Client: The target is S-adenosylmethionine decarboxylase proenzyme from Pseudomonadota; the sequence may be one domain of it. The binder is an antibody Fv, with a heavy chain (HC) and a light chain (LC), each numbered sequentially.

Target sequence: MSTPPRHPHGRHLLLDLAGIVPARLTDPAQLEAALRDAARLAGATVLSAHFHHFGEGGGVTGVLLLSESHISIHTWPEHGFAAVDIFMCGGTRPERAAESIAAALEAGHARQHDMPRGKRPDGAGDGA

Starting design: VH: QVQLQETGGGLVQPGGSMKISCVTSGFTNKFNRISWVRQSPGKGLEWVAEIASKSFGSTTYYAPSVKGRFTVSRDDSQNMVYLQMNNLRAEDTGIYYCAQFDFGHFGMAYWGQGTTVTVSS VL: DIVLTQTPLTLPVSPGQRATISCRASQSVDGEVPVLINWYQQKPGQPPKLLVHAASKLASGVPARFSGSGSGTDFTLTIHPVEPEDFATYYCQQVTATPITFGGGTKLEIK

Computed backbone of the complex, before any changes:
């Protein structure tokens, strides 16, 4: 017995983190571990990861691919700052991922925008 | 040191209302959540409600068994979290704990002593 | 909701022996996502105390005689050797899904 296909919808959280000790923003392995923990706490499944370190003292940019979409991060150690985006669908809890990442980086300040995704521009399925 | 303490429990009639409080101090992480968990002989431990930090909008979450009847709120200036319980039923009887959900532990690392709520005629 | 089933309900053991408590989740989260299982100890008149988080990590100050293991839907807490202070009720908890849920408890008793 099959279920009908679900229309796409999810949540996209844009998270700015500031007041972070620069050393927490320079190690791609530690950042990957933090994002993997966040995905787990949000109920998401990790498919693969790719993280790039910009060299000595530099930041990291990376993405964690999920069955439920993705988490990405970009860090600026020189500003104590990280920009994170969390896109998740299904029955996940992306807000837990955001809170987990903020805690893992020991951020001093967090700002978040939470946007719904999946409203079709052609109106199909609208009004549900 | 993280410390939590509940107050405000007591006896209430079915259909009545009660507000209980949690005094919090010593948070190790300002983004941690506060959860309410209740315990009864018939149901064991049951997660009831939860409130996110102010930085995350003080967003609230409820178990299906209490949604629409209970309201969790916070006053960070007084280090207080509240649980307003309306339309109480006999099955709401139990010991109510507040606990800090700690994202470093993926769970409730710190608990108060609990306060007893008894819903009875 | 994810229902957690603990077995046994009551576990009589003698001090010095091994105790093994089982927790089974009613469903696995989508394939490769592990269920995040925590374990708590509760003594009469006290709140629960976190022992194990993320299935296998000991909380601060918890003796090495406690260990957690498991994956998928099947998880265990092991105490070896059991000490007199370990007689208590043990609860598993999942935090993978909302609502957060607990197992029904396992009472560890002196044999």
């Amino acid at each position: 017995m099959s279920t009908p296909p679900r229309h796409p919808h999810g949540r996209h959280l844009l998270l700015d983190l500031a007041g972070i000790v620069p050393a927490r923003l320079t190690d791609p392995a530690q950042l990957e571990a933090a994002l993997r923990d966040a995905a787990r706490l949000a109920g998401a499944t990790v498919l693969s990861a790719h993280f790039h370190h910009f060299g000595e003292g530099g930041g990291v940019t990376g993405v964690l691919l999920l069955s439920e979409s993705h988490i990405s991060i970009h860090t600026w150690p020189e500003h104590g700052f990280a920009a994170v985006d969390i896109f998740m669908c299904g029955g996940t809890r992306p807000e837990r991922a955001a809170e987990s990442i903020a805690a893992a980086l020991e951020a001093g300040h967090a700002r978040q925008h939470d946007m719904p995704r999946g409203k079709r521009p052609d109106g199909a399925g609208d009004g549900a | 040191q993280v410390q939590l303490q509940e107050t405000g429990g007591g006896l209430v009639q079915p259909g009545g209302s009660m507000k209980i409080s949690c005094v919090t101090s010593g948070f190790t992480n300002k983004f941690n959540r506060i959860s309410w968990v209740r315990q009864s002989p018939g149901k064991g431990l049951e997660w009831v409600a939860e409130i996110a930090s102010k930085s995350f909008g003080s967003t609230t979450y409820y178990a299906p068994s209490v949604k629409g009847r209970f309201t969790v709120s916070r006053d960070d200036s007084q280090n207080m979290v509240y649980l307003q319980m309306n339309n109480l039923r006999a099955e709401d009887t139990g010991i109510y704990y507040c606990a800090q959900f700690d994202f470093g532990h993926f769970g409730m690392a710190y608990w108060g002593q609990g306060t007893t709520v008894t819903v009875s005629s | 909701d994810i229902v957690l089933t603990q077995t046994p309900l009551t576990l009589p053991v003698s001090p010095g022996q091994r105790a093994t408590i089982s927790c089974r989740a009613s469903q696995s989260v989508d394939g490769e996502v592990p269920v995040l299982i925590n374990w708590y100890q509760q003594k009469p008149g006290q709140p629960p105390k976190l022992l194990v988080h993320a299935a296998s990590k000991l909380a601060s100050g918890v003796p090495a005689r406690f260990s957690g293991s498991g994956s998928g839907t099947d998880f265990t807490l092991t105490i070896h050797p059991v000490e007199p202070e370990d007689f208590a009720t043990y609860y598993c908890q999942q935090v993978t899904a909302t609502p957060i849920t607990f197992g029904g408890g396992t009472k560890l008793e002196i044999k």

How does the starting design sit?

Consultant: One caution first: the structures and the binding effects we discuss are all computed, and none has been measured. In the model, HC F103 lies against target L41, R96, E99 and S100, with HC F101 and F106 also on L41. HC F56 covers target L15, A98, E99, A102, A110 and Q112. LC L36 rests on target R40 and L41, while the LC CDR3 loop reaches R93 and R96. So the site mixes small greasy patches with many charges. This design is the reference until a candidate is predicted to beat it.

Client: Take HC R33A/LC T96L. R33, in CDR-H1, forms a salt bridge with target E99 but sits near the like charge of target R96. T96, in CDR-L3, makes a backbone H-bond to target R93. What happens?

Consultant: A large predicted loss, so the reference stands. The model finds no dependable arrangement, which leaves no new contacts to read. Alanine cannot form the salt bridge with E99, a likely contributor, but the two changes are not separated.

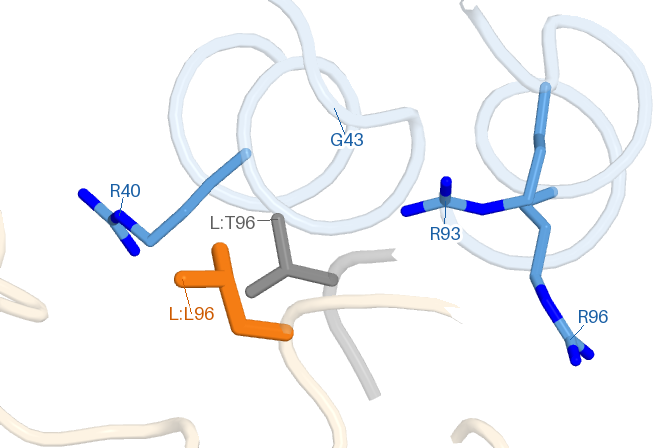
LC T96L, with the old side chain gray, the new one orange and target residues R40, G43, R93 and R96 blue. Dashes in these pictures mark polar contacts in a single prediction; the text counts only contacts that most of the models share.

Client: Next, HC F103A/LC V33L. F103, in CDR-H3, packs against target L41, R96, E99 and S100; V33, in CDR-L1, touches target A44.

Consultant: This too is a large predicted loss, and the reference is unchanged. Again no reliable pose emerges. Alanine is far smaller than phenylalanine and probably leaves much of that surface uncovered, though V33L may share the blame.

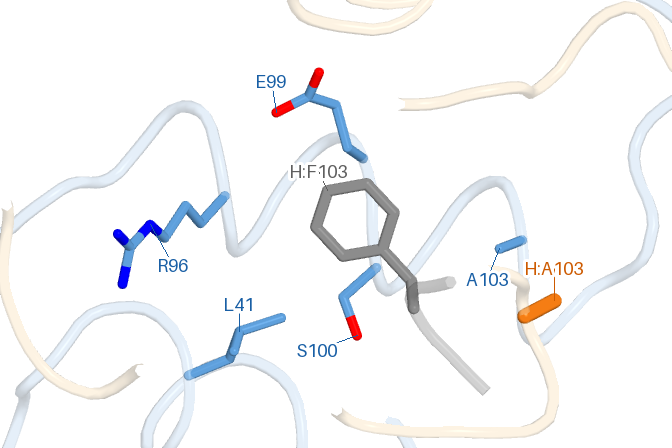
HC F103A laid onto the earlier design's pose, near target L41, R96, E99, S100 and A103.

Client: And HC F106R/LC I100W? F106, in CDR-H3, packs on target D37 and L41. I100, in CDR-L3, only grazes target R96.

Consultant: A predicted loss, smaller than the previous two; neither change is kept. R106 gains a salt bridge with D37 and an H-bond to S100 while still touching L41, and W100 packs on R96. Elsewhere, HC F101 leaves L41 and LC V95 loses its backbone H-bond to R96. Those losses may outweigh the gains, but which change causes them is unclear.

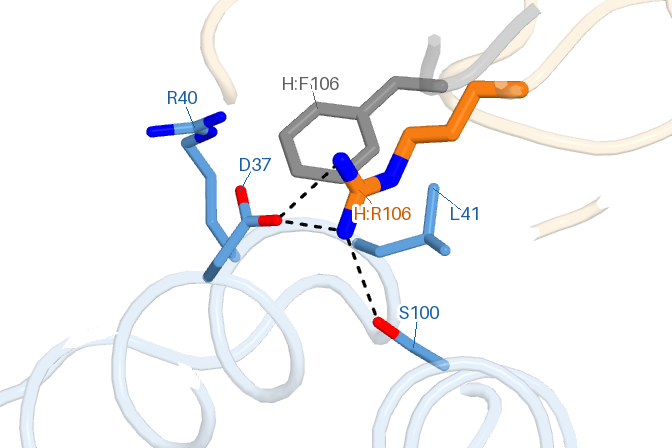
HC F106R, near target D37, R40, L41 and S100.

Client: What about HC A52L/F103A? A52, in CDR-H2, merely brushes target E99, and F103 has the broad contact you described.

Consultant: The prediction is a large loss, and the reference holds. No trustworthy pose forms. The missing aromatic bulk at 103 is a plausible cause, but A52L came with it, so its part is unknown.

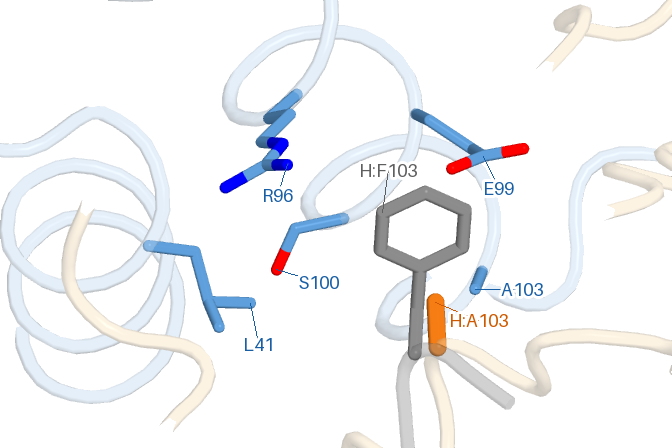
HC F103A, near target L41, R96, E99, S100 and A103.

Client: Now HC F31Y/F103T/LC A97W. F31, in CDR-H1, packs on target A102, A107 and A110; F103 is as before; A97, in CDR-L3, barely meets target R93.

Consultant: Another large predicted loss, with nothing carried forward. The binding arrangement is uncertain here as well. Threonine is small and has no ring, so it probably covers less than F103 did; the other two changes cannot be judged from this.

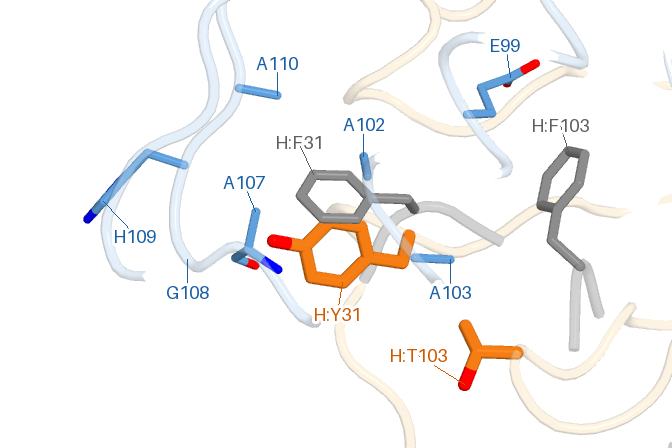
HC F31Y/F103T laid onto the earlier design's pose, near target E99, A102, A103, A107, G108, H109 and A110.

Client: The next candidate is LC V29L/V33L/L36Y, all in CDR-L1. V29 has no steady contact, V33 touches target A44, and L36 packs on target R40 and L41.

Consultant: It shows a large predicted loss, so the reference remains. Yet the contacts look richer: L29 makes a backbone H-bond to R40, L33 packs on R36, D37 and R40, and Y36 H-bonds to D37 while packing on D37 and L41. HC Y61 also gains an H-bond to E95, though HC F103 leaves R96. The contacts do not explain a loss this large.

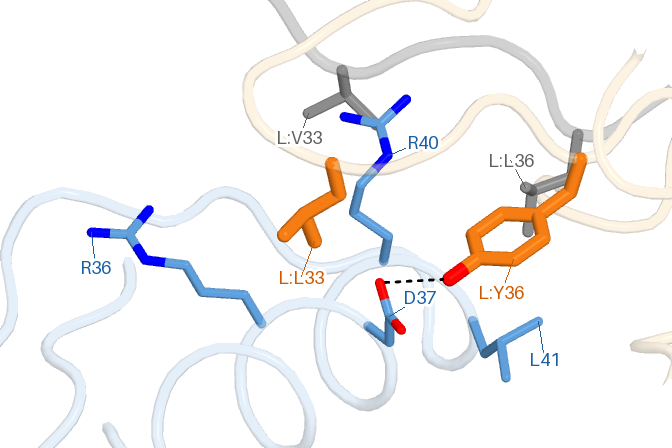
LC V33L/L36Y, with the old binder laid onto the new pose, near target R36, D37, R40 and L41.

Client: How does HC A52Y/LC V33A do? A52 brushes target E99 and V33 packs on target A44.

Consultant: A large predicted loss, and both changes are dropped. Without a settled pose, there are no contacts to explain it. Tyrosine may be too bulky at 52, but V33A is an equally open suspect.

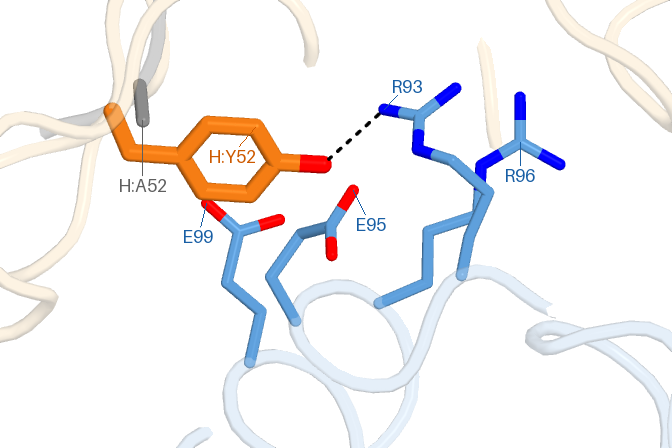
HC A52Y, near target R93, E95, R96 and E99.

Client: Then HC G104R/F106R/LC T96L. G104, in CDR-H3, has no steady contact; F106 packs on target D37 and L41; T96 makes its backbone H-bond to target R93.

Consultant: This is a predicted gain, and all three changes go into the new reference. R104 forms a salt bridge with E106 and packs on A103. R106 pairs with D37, keeps L41 and H-bonds to S100. L96 makes backbone H-bonds to both R93 and R96. Some packing goes: F56 on Q112, F101 on L41 and LC L36 on R40. Two arginines facing two acids is the likely benefit, though no single change is isolated. F106R and T96L each lost earlier in other company.

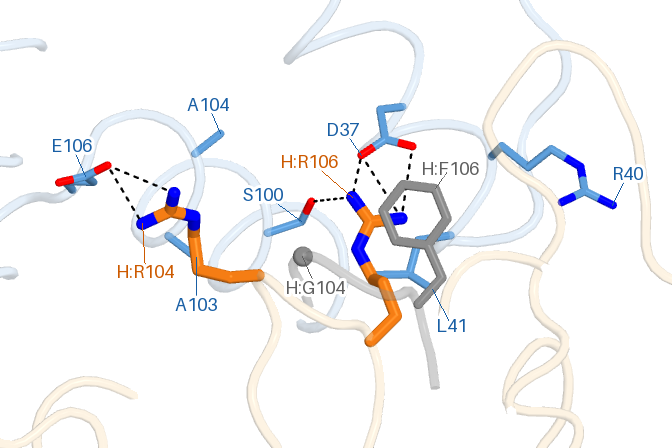
HC G104R/F106R, near target D37, R40, L41, S100, A103, A104 and E106.

Client: On that reference, consider HC S55T/LC L36Y. S55, in CDR-H2, packs on target A110, and L36 now packs on target L41.

Consultant: There is a predicted gain, so both changes join the reference. T55 keeps A110. Y36 H-bonds to D37 and packs on R40 and L41. HC Y61 gains packing on R93 and an H-bond to E95, and HC T59 packs on E95; in exchange, F31 leaves A107 and F56 leaves L15 and A110. Tyrosine probably helps by adding a polar group to a ring that can still pack, but S55T could contribute.

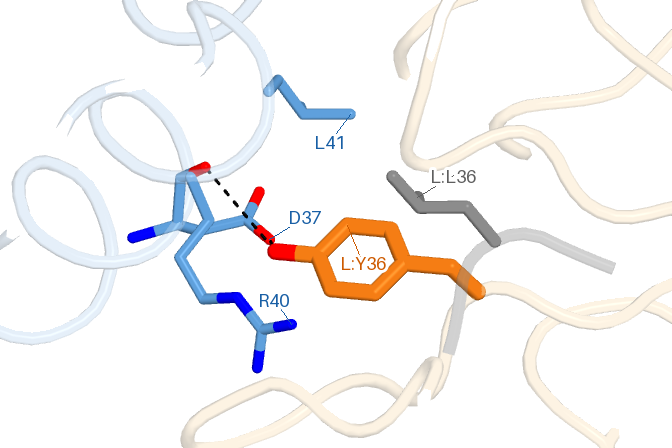
LC L36Y, near target D37, R40 and L41.

Client: HC F103A/LC V33L/T98D: F103 still spans target L41, R96, E99 and S100, V33 has no steady contact, and T98, in CDR-L3, H-bonds to target R93 and packs on R93 and R96.

Consultant: A predicted loss, leaving the reference alone. A103 only grazes target A103. L33 packs on A33 and makes a backbone H-bond to D37, and D98 forms salt bridges with R93 and R96. HC E50 also pairs with R96, but HC R33 is drawn near that same positive charge, and LC V95 and L96 lose their backbone H-bonds to it. The shrunken contact at 103 is a likely factor among three changes.

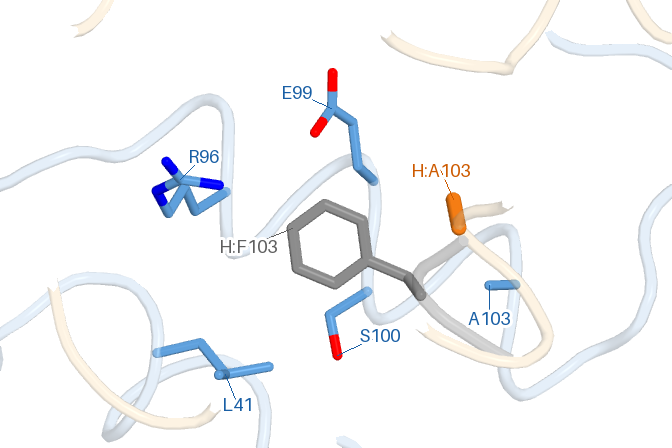
HC F103A, near target L41, R96, E99, S100 and A103.

Client: What follows from HC A52L/LC V29L/V33L? A52 grazes target E95 and E99, V29 grazes target R40, and V33 has no steady contact.

Consultant: A predicted loss, so none is adopted. L52 packs on E95 and E99, and L33 reaches A33 and A34 with a backbone H-bond to D37, but L29 touches nothing steadily. HC F103 gives up L41, R96 and S100, which probably matters most. No one change can be singled out.

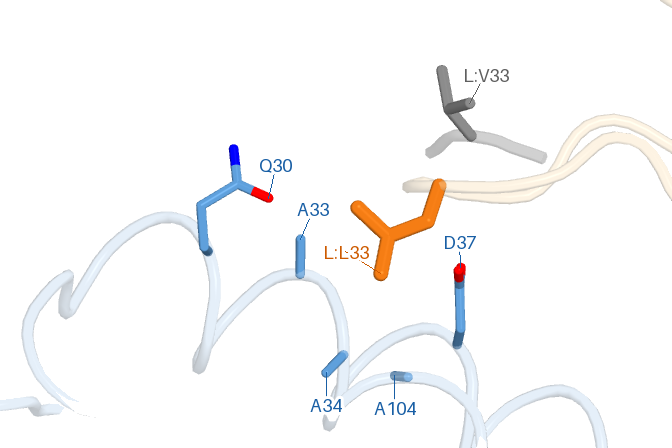
LC V33L, with the old binder laid onto the new pose, near target Q30, A33, A34, D37 and A104.

Client: Try LC V33L/T98D/I100W. V33 and I100 have no steady contact, and T98 holds target R93 and R96.

Consultant: The reference survives, as this is a predicted loss. D98 pairs with both arginines and W100 packs on R96, while L33 finds nothing steady. LC D30 loses its backbone H-bond to R40, LC V95 loses its own to R96, and HC F56 leaves A102. The new salt bridges would suggest a benefit; the lost contacts may offset them.

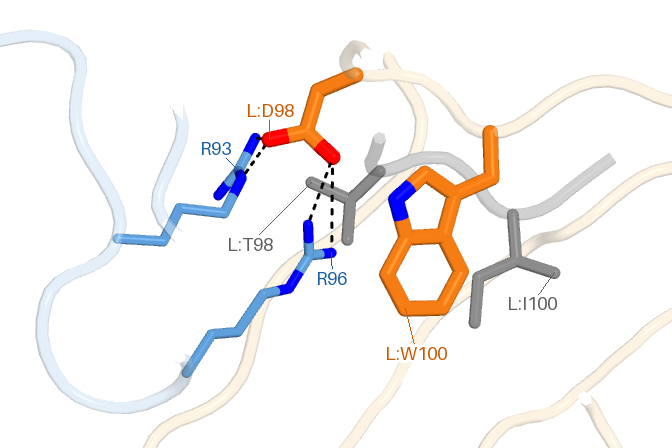
LC T98D/I100W, near target R93 and R96.

Client: And HC A52L/LC T98D? A52 grazes target E95 and E99; T98 H-bonds to target R93 and packs on R93 and R96.

Consultant: Still a predicted loss, with no update. L52 packs on the two acids and D98 pairs with the two arginines. However, HC R106 loses its salt bridge with D37, HC R104 stops packing on E106, and F103 leaves R96. Losing the D37 charge pair is a probable cost.

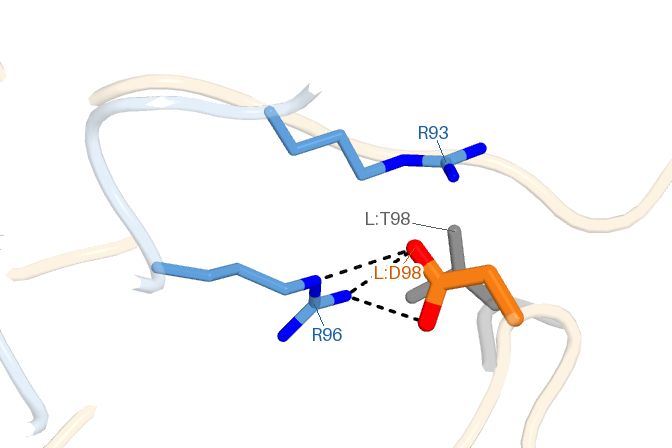
LC T98D, near target R93 and R96.

Client: Next comes HC R33Y/F56Y/LC L96P. R33 now bridges target E95 and E99; F56 packs on target E95, A98, E99 and A102; L96 packs on target R40 and makes a backbone H-bond to R96.

Consultant: A large predicted loss; the reference keeps all three old residues. Y33 packs on E99 but, being uncharged, cannot form either salt bridge, a likely cost. Y56 covers L15, A98, E99, A110 and Q112, with a backbone H-bond to Q112. P96 only grazes R40 and G43. The shares of the three are not separable.

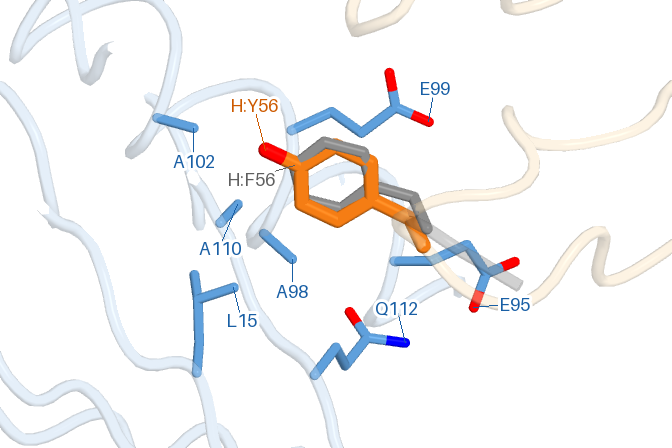
HC F56Y, near target L15, E95, A98, E99, A102, A110 and Q112.

Client: HC R104I/R106Y/LC E32D: R104 pairs with target E106 though it lies near the like charge of R24, R106 pairs with target D37, and E32, in CDR-L1, grazes target R36.

Consultant: The predicted loss is large, and the arginines stay. I104 has no steady contact. Y106 packs on L41 and R96 and H-bonds to R96, while D32 just grazes V46. Both salt bridges vanish with the positive charges, probably the main harm, though the candidate does not divide it between them.

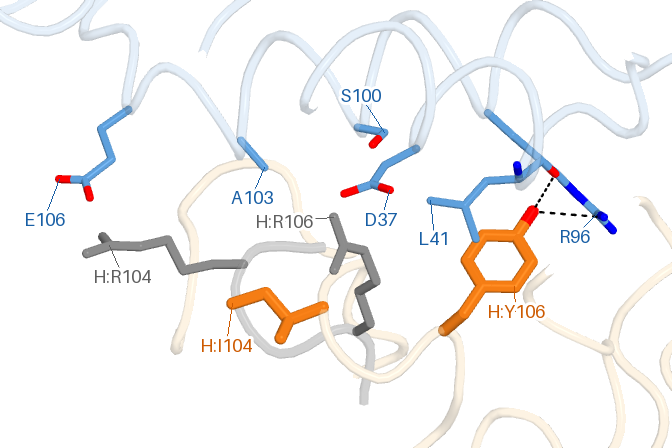
HC R104I/R106Y, near target D37, L41, R96, S100, A103 and E106.

Client: How about LC T98D/I100W, with T98 on target R93 and R96 and I100 making no steady contact?

Consultant: A predicted loss, and the reference stays put. D98 pairs with R93 and R96, and W100 packs on R96. Against that, LC V95 and L96 lose backbone H-bonds to R96, and D30 loses one to R40. Those losses may explain the result, but neither change is tested alone.

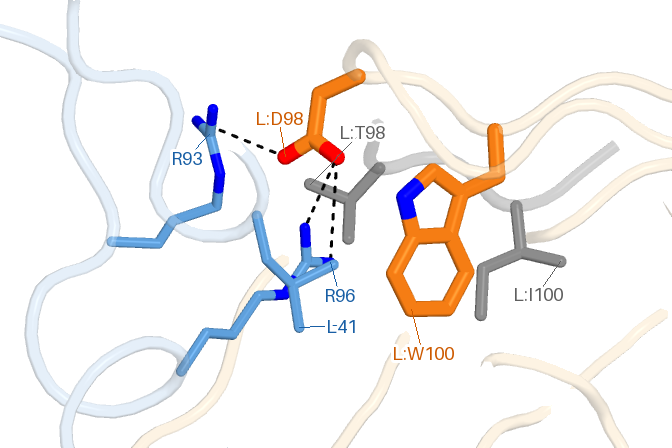
LC T98D/I100W, near target L41, R93 and R96.

Client: Consider HC F56M/F103P. F56 packs on target E95, A98, E99 and A102, and F103 on target L41, R96, E99 and S100.

Consultant: A large predicted loss, so both phenylalanines remain. The model gives no dependable pose. Neither replacement has an aromatic ring, and the lost ring packing is a likely cause, without showing which position matters more.

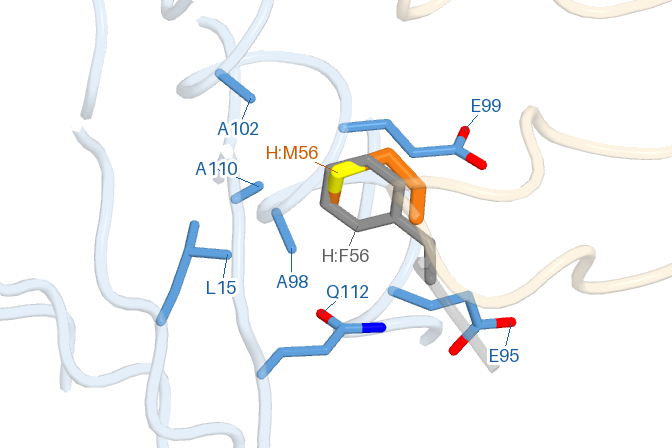
HC F56M, near target L15, E95, A98, E99, A102, A110 and Q112.

Client: Which design does that leave on top?

Consultant: The reference carrying HC S55T/G104R/F106R and LC L36Y/T96L, a large predicted gain over the starting design.

Final design: VH: QVQLQETGGGLVQPGGSMKISCVTSGFTNKFNRISWVRQSPGKGLEWVAEIASKTFGSTTYYAPSVKGRFTVSRDDSQNMVYLQMNNLRAEDTGIYYCAQFDFRHRGMAYWGQGTTVTVSS VL: DIVLTQTPLTLPVSPGQRATISCRASQSVDGEVPVYINWYQQKPGQPPKLLVHAASKLASGVPARFSGSGSGTDFTLTIHPVEPEDFATYYCQQVLATPITFGGGTKLEIK

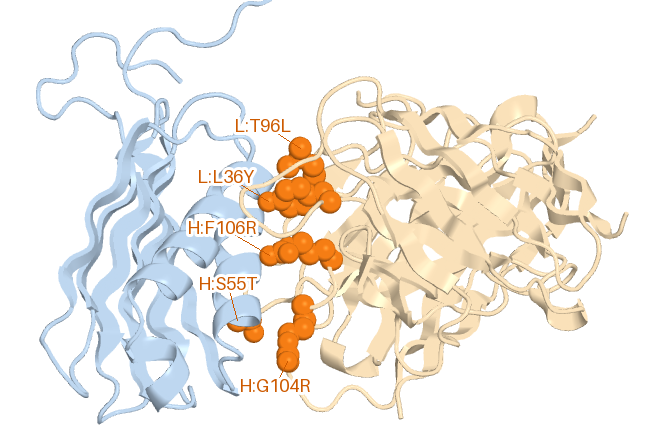
The whole final complex, with the target pale blue, the binder pale orange and the side chains that differ from the start as orange spheres.

Client: What does this target want from a binder?

Consultant: The predictions favor large aromatics over the greasy patches and charges matched to the acids. Keep phenylalanine at HC 103: alanine, threonine and proline there all appear in losing candidates, always with other changes. Phenylalanine at HC 56 also looks preferable to tyrosine or methionine, on thinner evidence.

Positive charge suits three HC positions: R33 facing target E95 and E99, R104 facing E106, and R106 facing D37. R106 is no guarantee, since it also appears in a loss alongside LC I100W. At LC 36, tyrosine can both pack and H-bond to D37, but it wins only without the V29L/V33L pair. LC L96 likewise depends on its partners.

Be wary of enlarging HC A52, altering LC V33, or placing tryptophan at LC 100; every candidate with those changes loses. The same holds for aspartate at LC 98, despite its salt bridges with R93 and R96. An attractive new contact does not ensure a predicted gain if others slip away. None of these was tried alone, so treat them as cautions.